The target is an AcrR family transcriptional regulator from Actinomycetes.

Target sequence: MSSADRRKNAMTATKPTMPSRRPNRAGLEARQRIMEAAVRLFAENGYHGTGIEMVSGETGIGRGALYHHIGSKENLLFEICHHRMSDLLERSRRIVATDAGAEVRFRELMRATVRNLAENTSEWVVTFQEFKALTGRRKTVIQEAREQYEEIVDRLLREGAETGEFARLDPLVTKAVLGLYNYSYAWLRPDGERTPEEVADLFTDALLAGISSGSVPPSSAK

Starting nanobody, numbered sequentially along the chain: EVQLVESGGGLVQAGGSLRLSCAASGFDLGIYLVTWYRQAPGKEREWVAAIVSGGLTAYADSVKGRFTISRDNSKNTVYLQMNSLKPEDTAVYYCNVEALLLVGPSGEYWGQGTQVTVSS

Here is the predicted structure of the unmutated complex.
Amino acid sequence: MSSADRRKNAMTATKPTMPSRRPNRAGLEARQRIMEAAVRLFAENGYHGTGIEMVSGETGIGRGALYHHIGSKENLLFEICHHRMSDLLERSRRIVATDAGAEVRFRELMRATVRNLAENTSEWVVTFQEFKALTGRRKTVIQEAREQYEEIVDRLLREGAETGEFARLDPLVTKAVLGLYNYSYAWLRPDGERTPEEVADLFTDALLAGISSGSVPPSSAK
Amino acid sequence: EVQLVESGGGLVQAGGSLRLSCAASGFDLGIYLVTWYRQAPGKEREWVAAIVSGGLTAYADSVKGRFTISRDNSKNTVYLQMNSLKPEDTAVYYCNVEALLLVGPSGEYWGQGTQVTVSS
């Protein structure tokens, strides 16, 4: 593509096609340092409370070079949220695709979710608390990712209800269930007294006891 | 050399369908944020659909339920399936590719645009 065609209308049609610079090893390492610093700073100070100069200071990368890597502070926030959601969704899809029964798949999914939350606490603080600072298409991508995860869990609960492994849950209860597991990002440590998997299992045991006993009569099923 | 080629535009009756394609050479679209934008005469350019690595998608409210963005990694191509087209969908449609911080070449790339005209 010619650069002339791309410059005909700078704000409304196209930007010039620029030669892409594939990051070498040093460039990838710099981008990793930027990501790590941003996660800490956004988690500690909030998105709006973190200036680019703070990231520059923490990383030792000048502001011009920093913007070359990230494009914008909003894009940096998007990358953090997208990385966390994409990893969670990819792992979740693999677990629910196995041939195991619905309860087994649900337990494995919740174990993996709580492990992910515990191992990536600062990223999840940013993703859960600062995501709403995103705008436009970036915000919508992250919203849809969260809804896709919720649908994975909801579908699994519905499958277990169809097989008789679970009671049928009102979809609103599914949101409360997800809140139970996801809030663990706020307090769970991977090196604590209980492993993330043990915490997930305790929650699952409590949940399944609550939805399998006495509450299954036709008047509570839906 | 990095290139984006849009295709699939044309003239269609209201209620009809079109499929736009955005094919890349020189890099892997599957690791980028790919956005379809559109611009009608005299209007500001607006995003309509986005897809990012992992298959995450997003749609503007004006097209949700009618448009579907998808990717075929074997062809390194992103598609926009546009159904139930309305005259207000008439615009030049642009493919935009934006590098993700850790995985791709830096920068932003635009295709040349493809005209979609929906007659009433």

All structures, and every judgment of whether a substitution helps or harms binding, are computed rather than measured.

## Trial 1: Ser53Arg

Ser53Arg, in the binder's CDR2, greatly outperforms the starting design in silico. Serine hydrogen-bonds through the backbone to target His82. Arginine keeps that bond and also lays its long side chain against the histidine. Elsewhere, binder Ser106 gains a backbone hydrogen bond with target His68, while binder Lys64 loses its salt bridge to target Glu144. The added packing and hydrogen bond plausibly account for the gain. This design becomes the template, the running best on which substitutions are made.

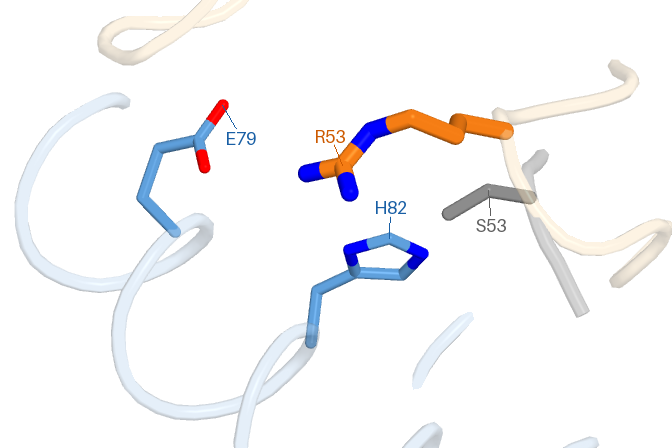
Ser53Arg beside target Glu79 and His82, with the old side chain gray, the new one orange and target residues blue. Only one of the repeated predictions is pictured each time, with dashes for its possible hydrogen bonds; the discussion ignores those that don't recur across predictions.

## Trial 2: Leu101Lys/Tyr109Gln

The CDR3 pair Leu101Lys/Tyr109Gln underperforms the template by a wide margin. Leu101 sits among target Arg31, Met35, His69, Ile70 and Glu79, with backbone hydrogen bonds to Arg31 and Glu79, while Tyr109 rests on target Pro16 and Met18. The variant cannot be placed reliably, so its contacts are unknown. Burying a positive charge near target Arg31 may be costly, but either substitution could contribute.

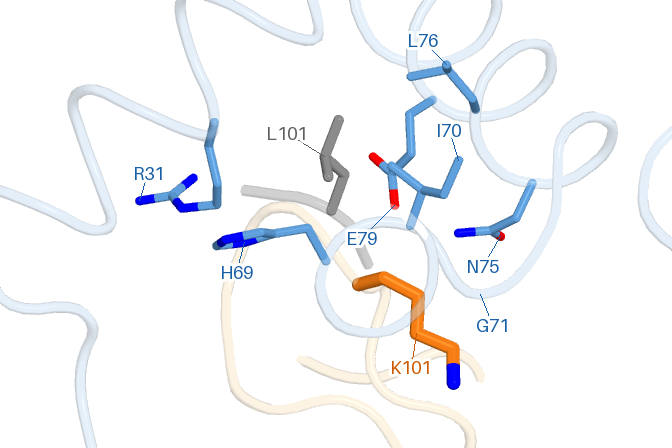
Leu101Lys among target Arg31, His69, Ile70 and Glu79.

## Trial 3: Ala58Leu/Tyr109Lys

With Ala58Leu/Tyr109Lys, the design severely underperforms in silico, and no dependable complex emerges. In the template, CDR2's Ala58 lies against target Thr140 and Val141, where leucine may not fit. Replacing the binder's Tyr109 ring with lysine could also matter.

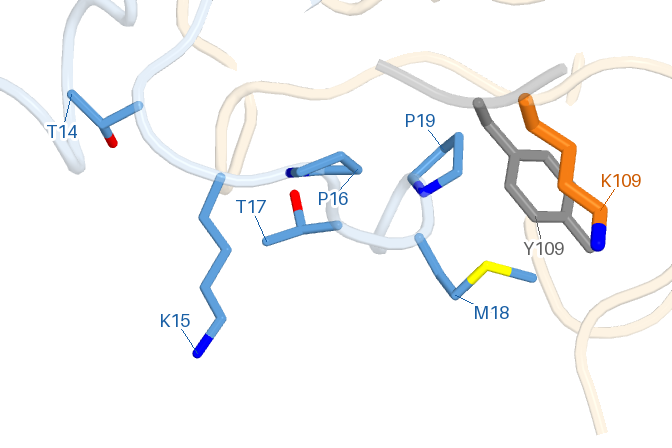
Tyr109Lys beside the target stretch from Thr14 to Pro19.

## Trial 4: Leu101Asn

Leu101Asn underperforms the template. Asparagine only grazes target Arg31 and Glu79, giving up leucine's packing and backbone hydrogen bonds. Binder Ser106 also loses its bond to target His68, although the Lys64 salt bridge returns. Because this lone substitution changes polarity more than size, it suggests that position 101 needs a hydrophobic side chain.

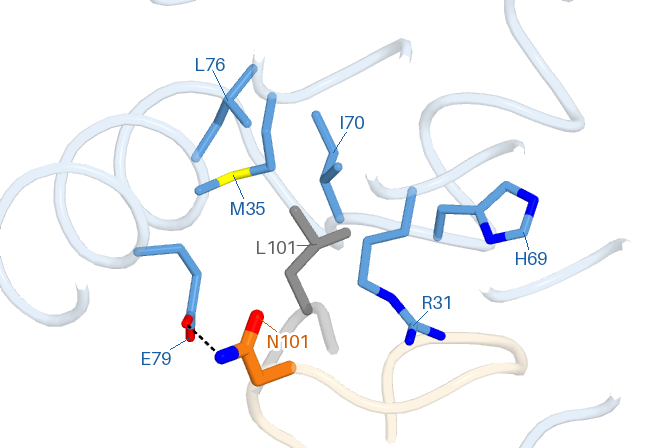
Leu101Asn with target Arg31, Met35, Ile70 and Glu79.

## Trial 5: Leu101Phe/Tyr109Asp

Leu101Phe/Tyr109Asp roughly matches the template in silico and is not carried forward. Phenylalanine keeps leucine's packing partners and adds target Ile34 and Leu76, but lacks the backbone hydrogen bonds. Asp109 makes no lasting contact. The site appears to accept a larger hydrophobic group, and Tyr109 may be dispensable, though a gain and a loss could be cancelling.

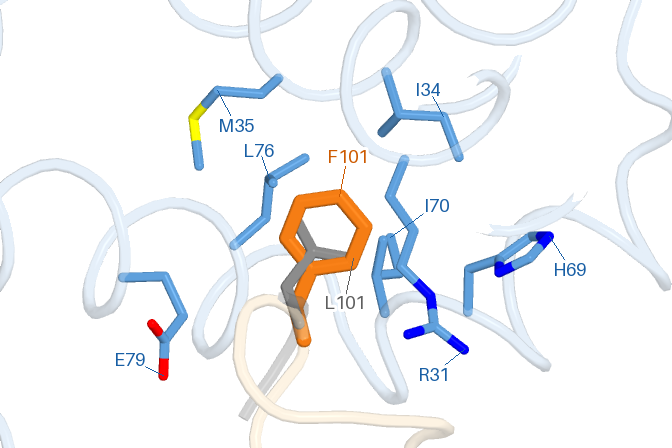
Leu101Phe among target Arg31, Ile34, Met35 and Leu76.

## Trial 6: Tyr59Asp/Ser106Ile

The Tyr59Asp/Ser106Ile variant underperforms the template. Binder position 59 only brushes target Thr140 before and after. The clearer change is in CDR3, where Ile106 leans on target Gly71 and the backbone bond to target His68 disappears. Binder Leu101 also loses touch with target Met35. A bulky, branched residue at 106 may unseat the loop.

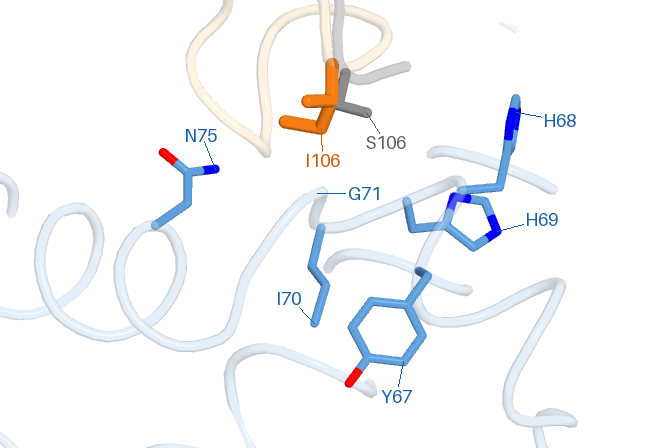
Ser106Ile near target His68, His69 and Gly71.

## Trial 7: Arg53Leu/Gly107Leu

Together, Arg53Leu/Gly107Leu underperform heavily in silico, leaving no trustworthy binding geometry. The pair removes the arginine that lies against target His82, along with a glycine that skims target Thr17 and Met18. Glycine permits backbone shapes that leucine disfavors, so CDR3 may be strained, but the two effects cannot be separated.

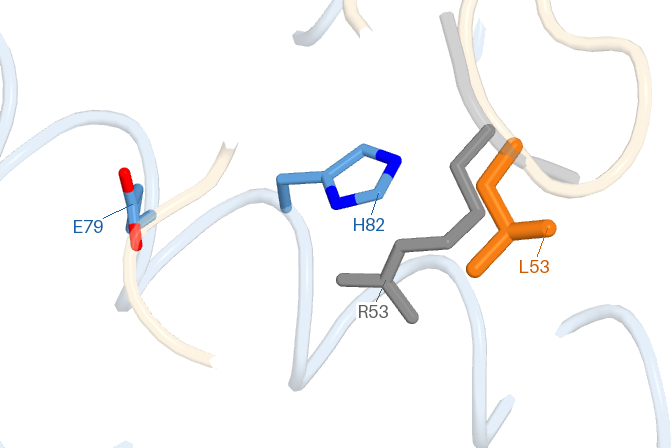
Arg53Leu beside target Glu79 and His82.

## Trial 8: Leu101Asp/Leu102Trp

Leu101Asp/Leu102Trp greatly underperforms the template. The binder shifts, and Asp101 retains only glancing contact with target His68 and His69. Leu102 had packed against target Arg31 and Met35, whereas tryptophan meets Arg31 and His69 and adds a backbone bond to Arg31. New salt bridges, including binder Asp28 to target Arg22, do not rescue the design. Lost hydrophobic packing at 101 is a likely contributor.

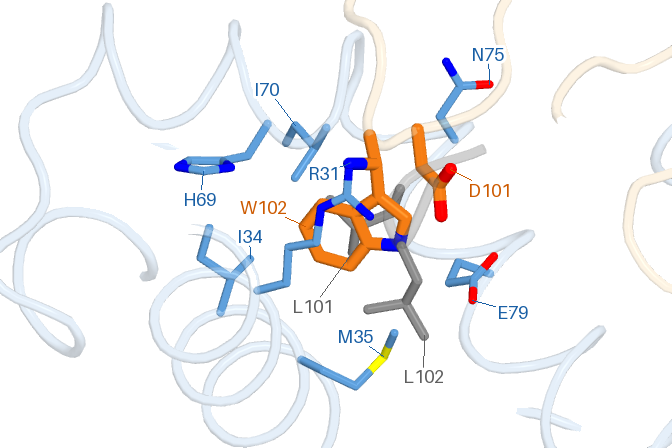
Leu101Asp/Leu102Trp with target Arg31, Met35, His69 and Glu79.

## Trial 9: Arg53Val/Ala99Thr

In silico, Arg53Val/Ala99Thr underperforms the template. Valine preserves the backbone bond to target His82 but, like the original serine, does not pack against it. Ala99 lightly touches target Met18 and Asn75, while threonine has no stable partner. The result fits a benefit from arginine's reach, although Thr99 may share the cost.

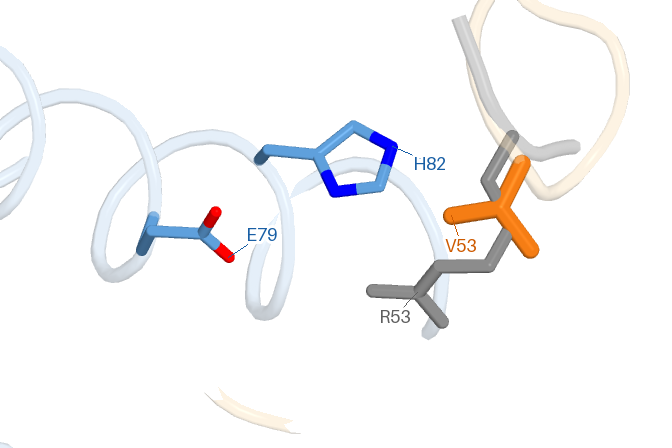
Arg53Val next to target Glu79 and His82.

## Trial 10: Ala58Gly/Leu101Gly

Ala58Gly/Leu101Gly underperforms by a large margin. Both glycines make only faint contact where the old side chains packed. The binder shifts, its Leu56 reaching target His82 and its Tyr59 and Lys64 bonding to target Glu144. Given Trial 4, the emptied site at 101 is the stronger suspect.

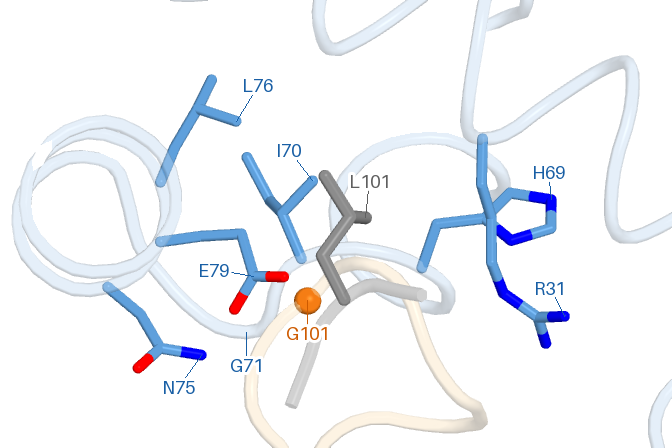
Leu101Gly among target Arg31, His69, Ile70 and Asn75.

## Trial 11: Tyr32Asp/Ser106Val

A design carrying Tyr32Asp/Ser106Val underperforms the template in silico. In CDR1, aspartate gives up tyrosine's contact with target Met18. Val106 presses against target His68 and His69 but lacks serine's backbone bond. As the binder shifts, its Leu101 and Pro105 lose packing with target Met35 and His68, respectively. This echoes Trial 6 and again hints that branching at 106 disturbs CDR3.

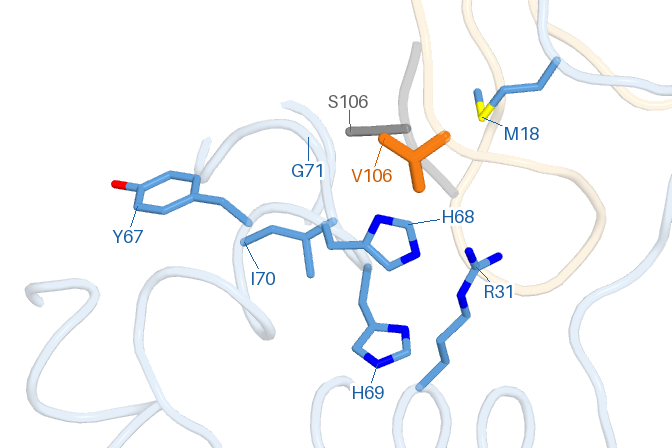
Ser106Val near target Tyr67, His68 and His69.

## Trial 12: Leu56Met/Leu101Ile

Leu56Met/Leu101Ile outperforms the template in silico and replaces it. Leu56 touches target Val141 and Ala145. The longer, flexible methionine keeps both and adds target His82, Met85 and Ser86, spanning two helices. Ile101 retains both backbone bonds while trading target Met35 and His69 for Asn75 and Leu76. In the shifted complex, binder Gly54 bonds to target Arg93, binder Leu102 reaches target Gln32, and the Lys64 salt bridge returns. Broader packing probably helps, but neither substitution can be credited alone.

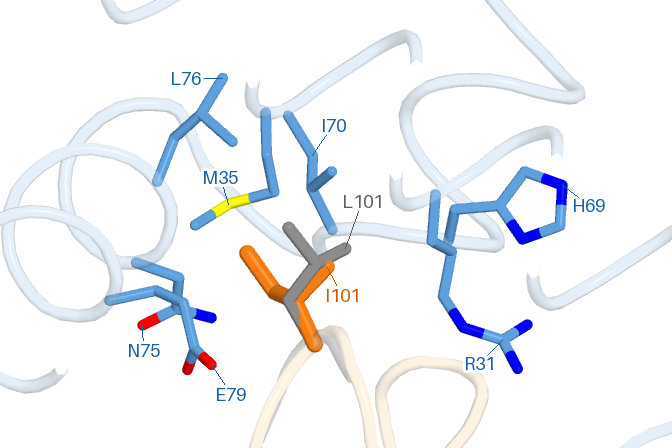
Leu101Ile among target Arg31, Ile70, Asn75, Leu76 and Glu79.

## Trial 13: Thr35Gln/Gly107Tyr

Thr35Gln/Gly107Tyr drastically underperforms the new template, and the complex cannot be modelled with confidence. Thr35 both hydrogen-bonds to and packs against target Arg137, an arrangement that a longer glutamine might upset. Gly107 is only in light contact with target Thr17, but tyrosine could distort the loop. Either explanation remains open.

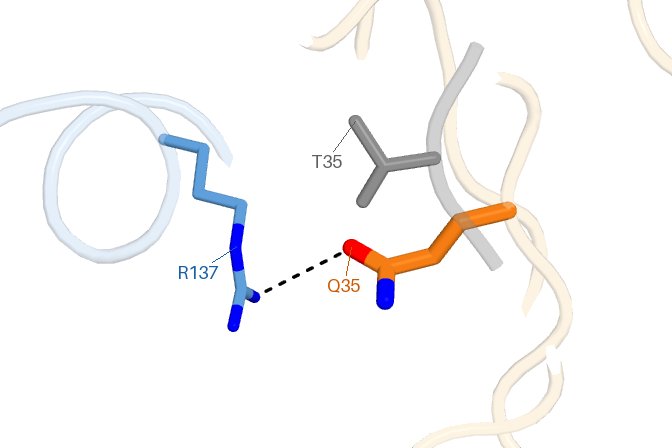
Thr35Gln beside target Arg137.

## Trial 14: Ala58Gly/Ser106Ala

With Ala58Gly/Ser106Ala, the design outperforms the template in silico, and both substitutions are kept. Gly58 exchanges alanine's packing for light contact with target Thr140, Val141 and Glu144. Ala106 loses packing against target Ile70 but retains the backbone bonds that this template's serine makes to target His68 and His69, so they do not need its hydroxyl. These contacts do not explain the gain. The result does support the idea that Gly101 was the main problem in Trial 10.

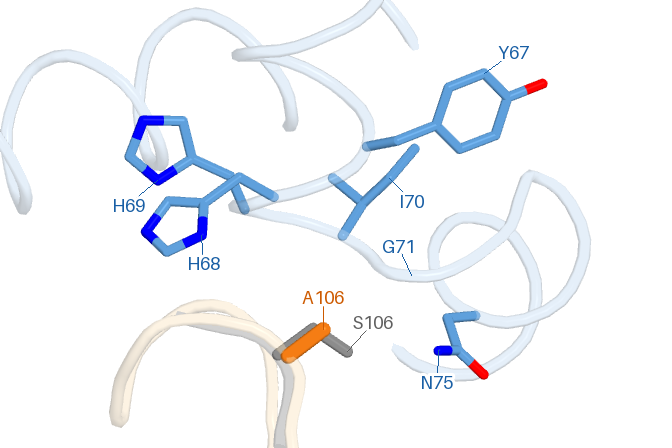
Ser106Ala near target His68, His69 and Ile70.

## The resulting design

The best design carries Ser53Arg/Leu56Met/Ala58Gly/Leu101Ile/Ser106Ala. It far outperforms the start in silico, and its interface is predicted with confidence.

Final sequence: EVQLVESGGGLVQAGGSLRLSCAASGFDLGIYLVTWYRQAPGKEREWVAAIVRGGMTGYADSVKGRFTISRDNSKNTVYLQMNSLKPEDTAVYYCNVEALILVGPAGEYWGQGTQVTVSS

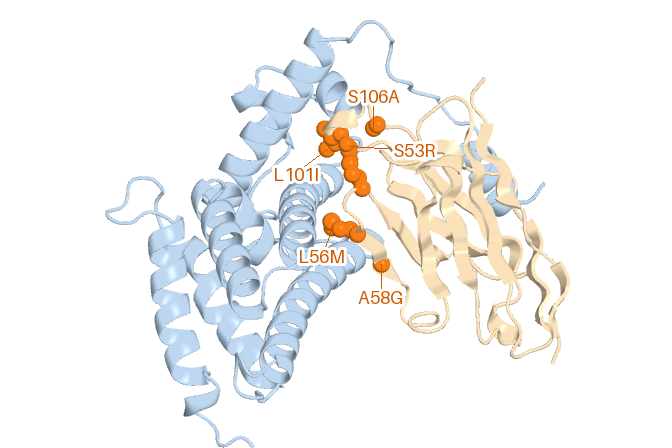
The final complex, with the target pale blue, the binder pale orange and the substituted side chains as orange spheres.

## What the predictions favor

In CDR3, the predictions favor a substantial hydrophobic residue at 101, seated among target Arg31, Met35, Ile70, Leu76 and Glu79. Leucine, isoleucine and phenylalanine all appear acceptable. Position 106 seems to need a small residue, serine or alanine, that lets the backbone pair with target His68 and His69.

In CDR2, they favor arginine at 53 beside target His82, methionine at 56 between the two helices, and glycine or alanine at 58. The best design also retains binder Thr35, Tyr37, Trp47 and Glu98 around target Arg137, supplying hydrogen bonds, packing and an opposite charge, though none was tested alone.

The predictions argue against polar residues, charges or glycine at 101. More tentatively, since the evidence comes from paired substitutions, they disfavor branching at 106 and added bulk at 35, 58 or 107. An extra salt bridge is a poor guide to predicted binding here, because binder Lys64 pairs with target Glu144 in better and worse designs alike.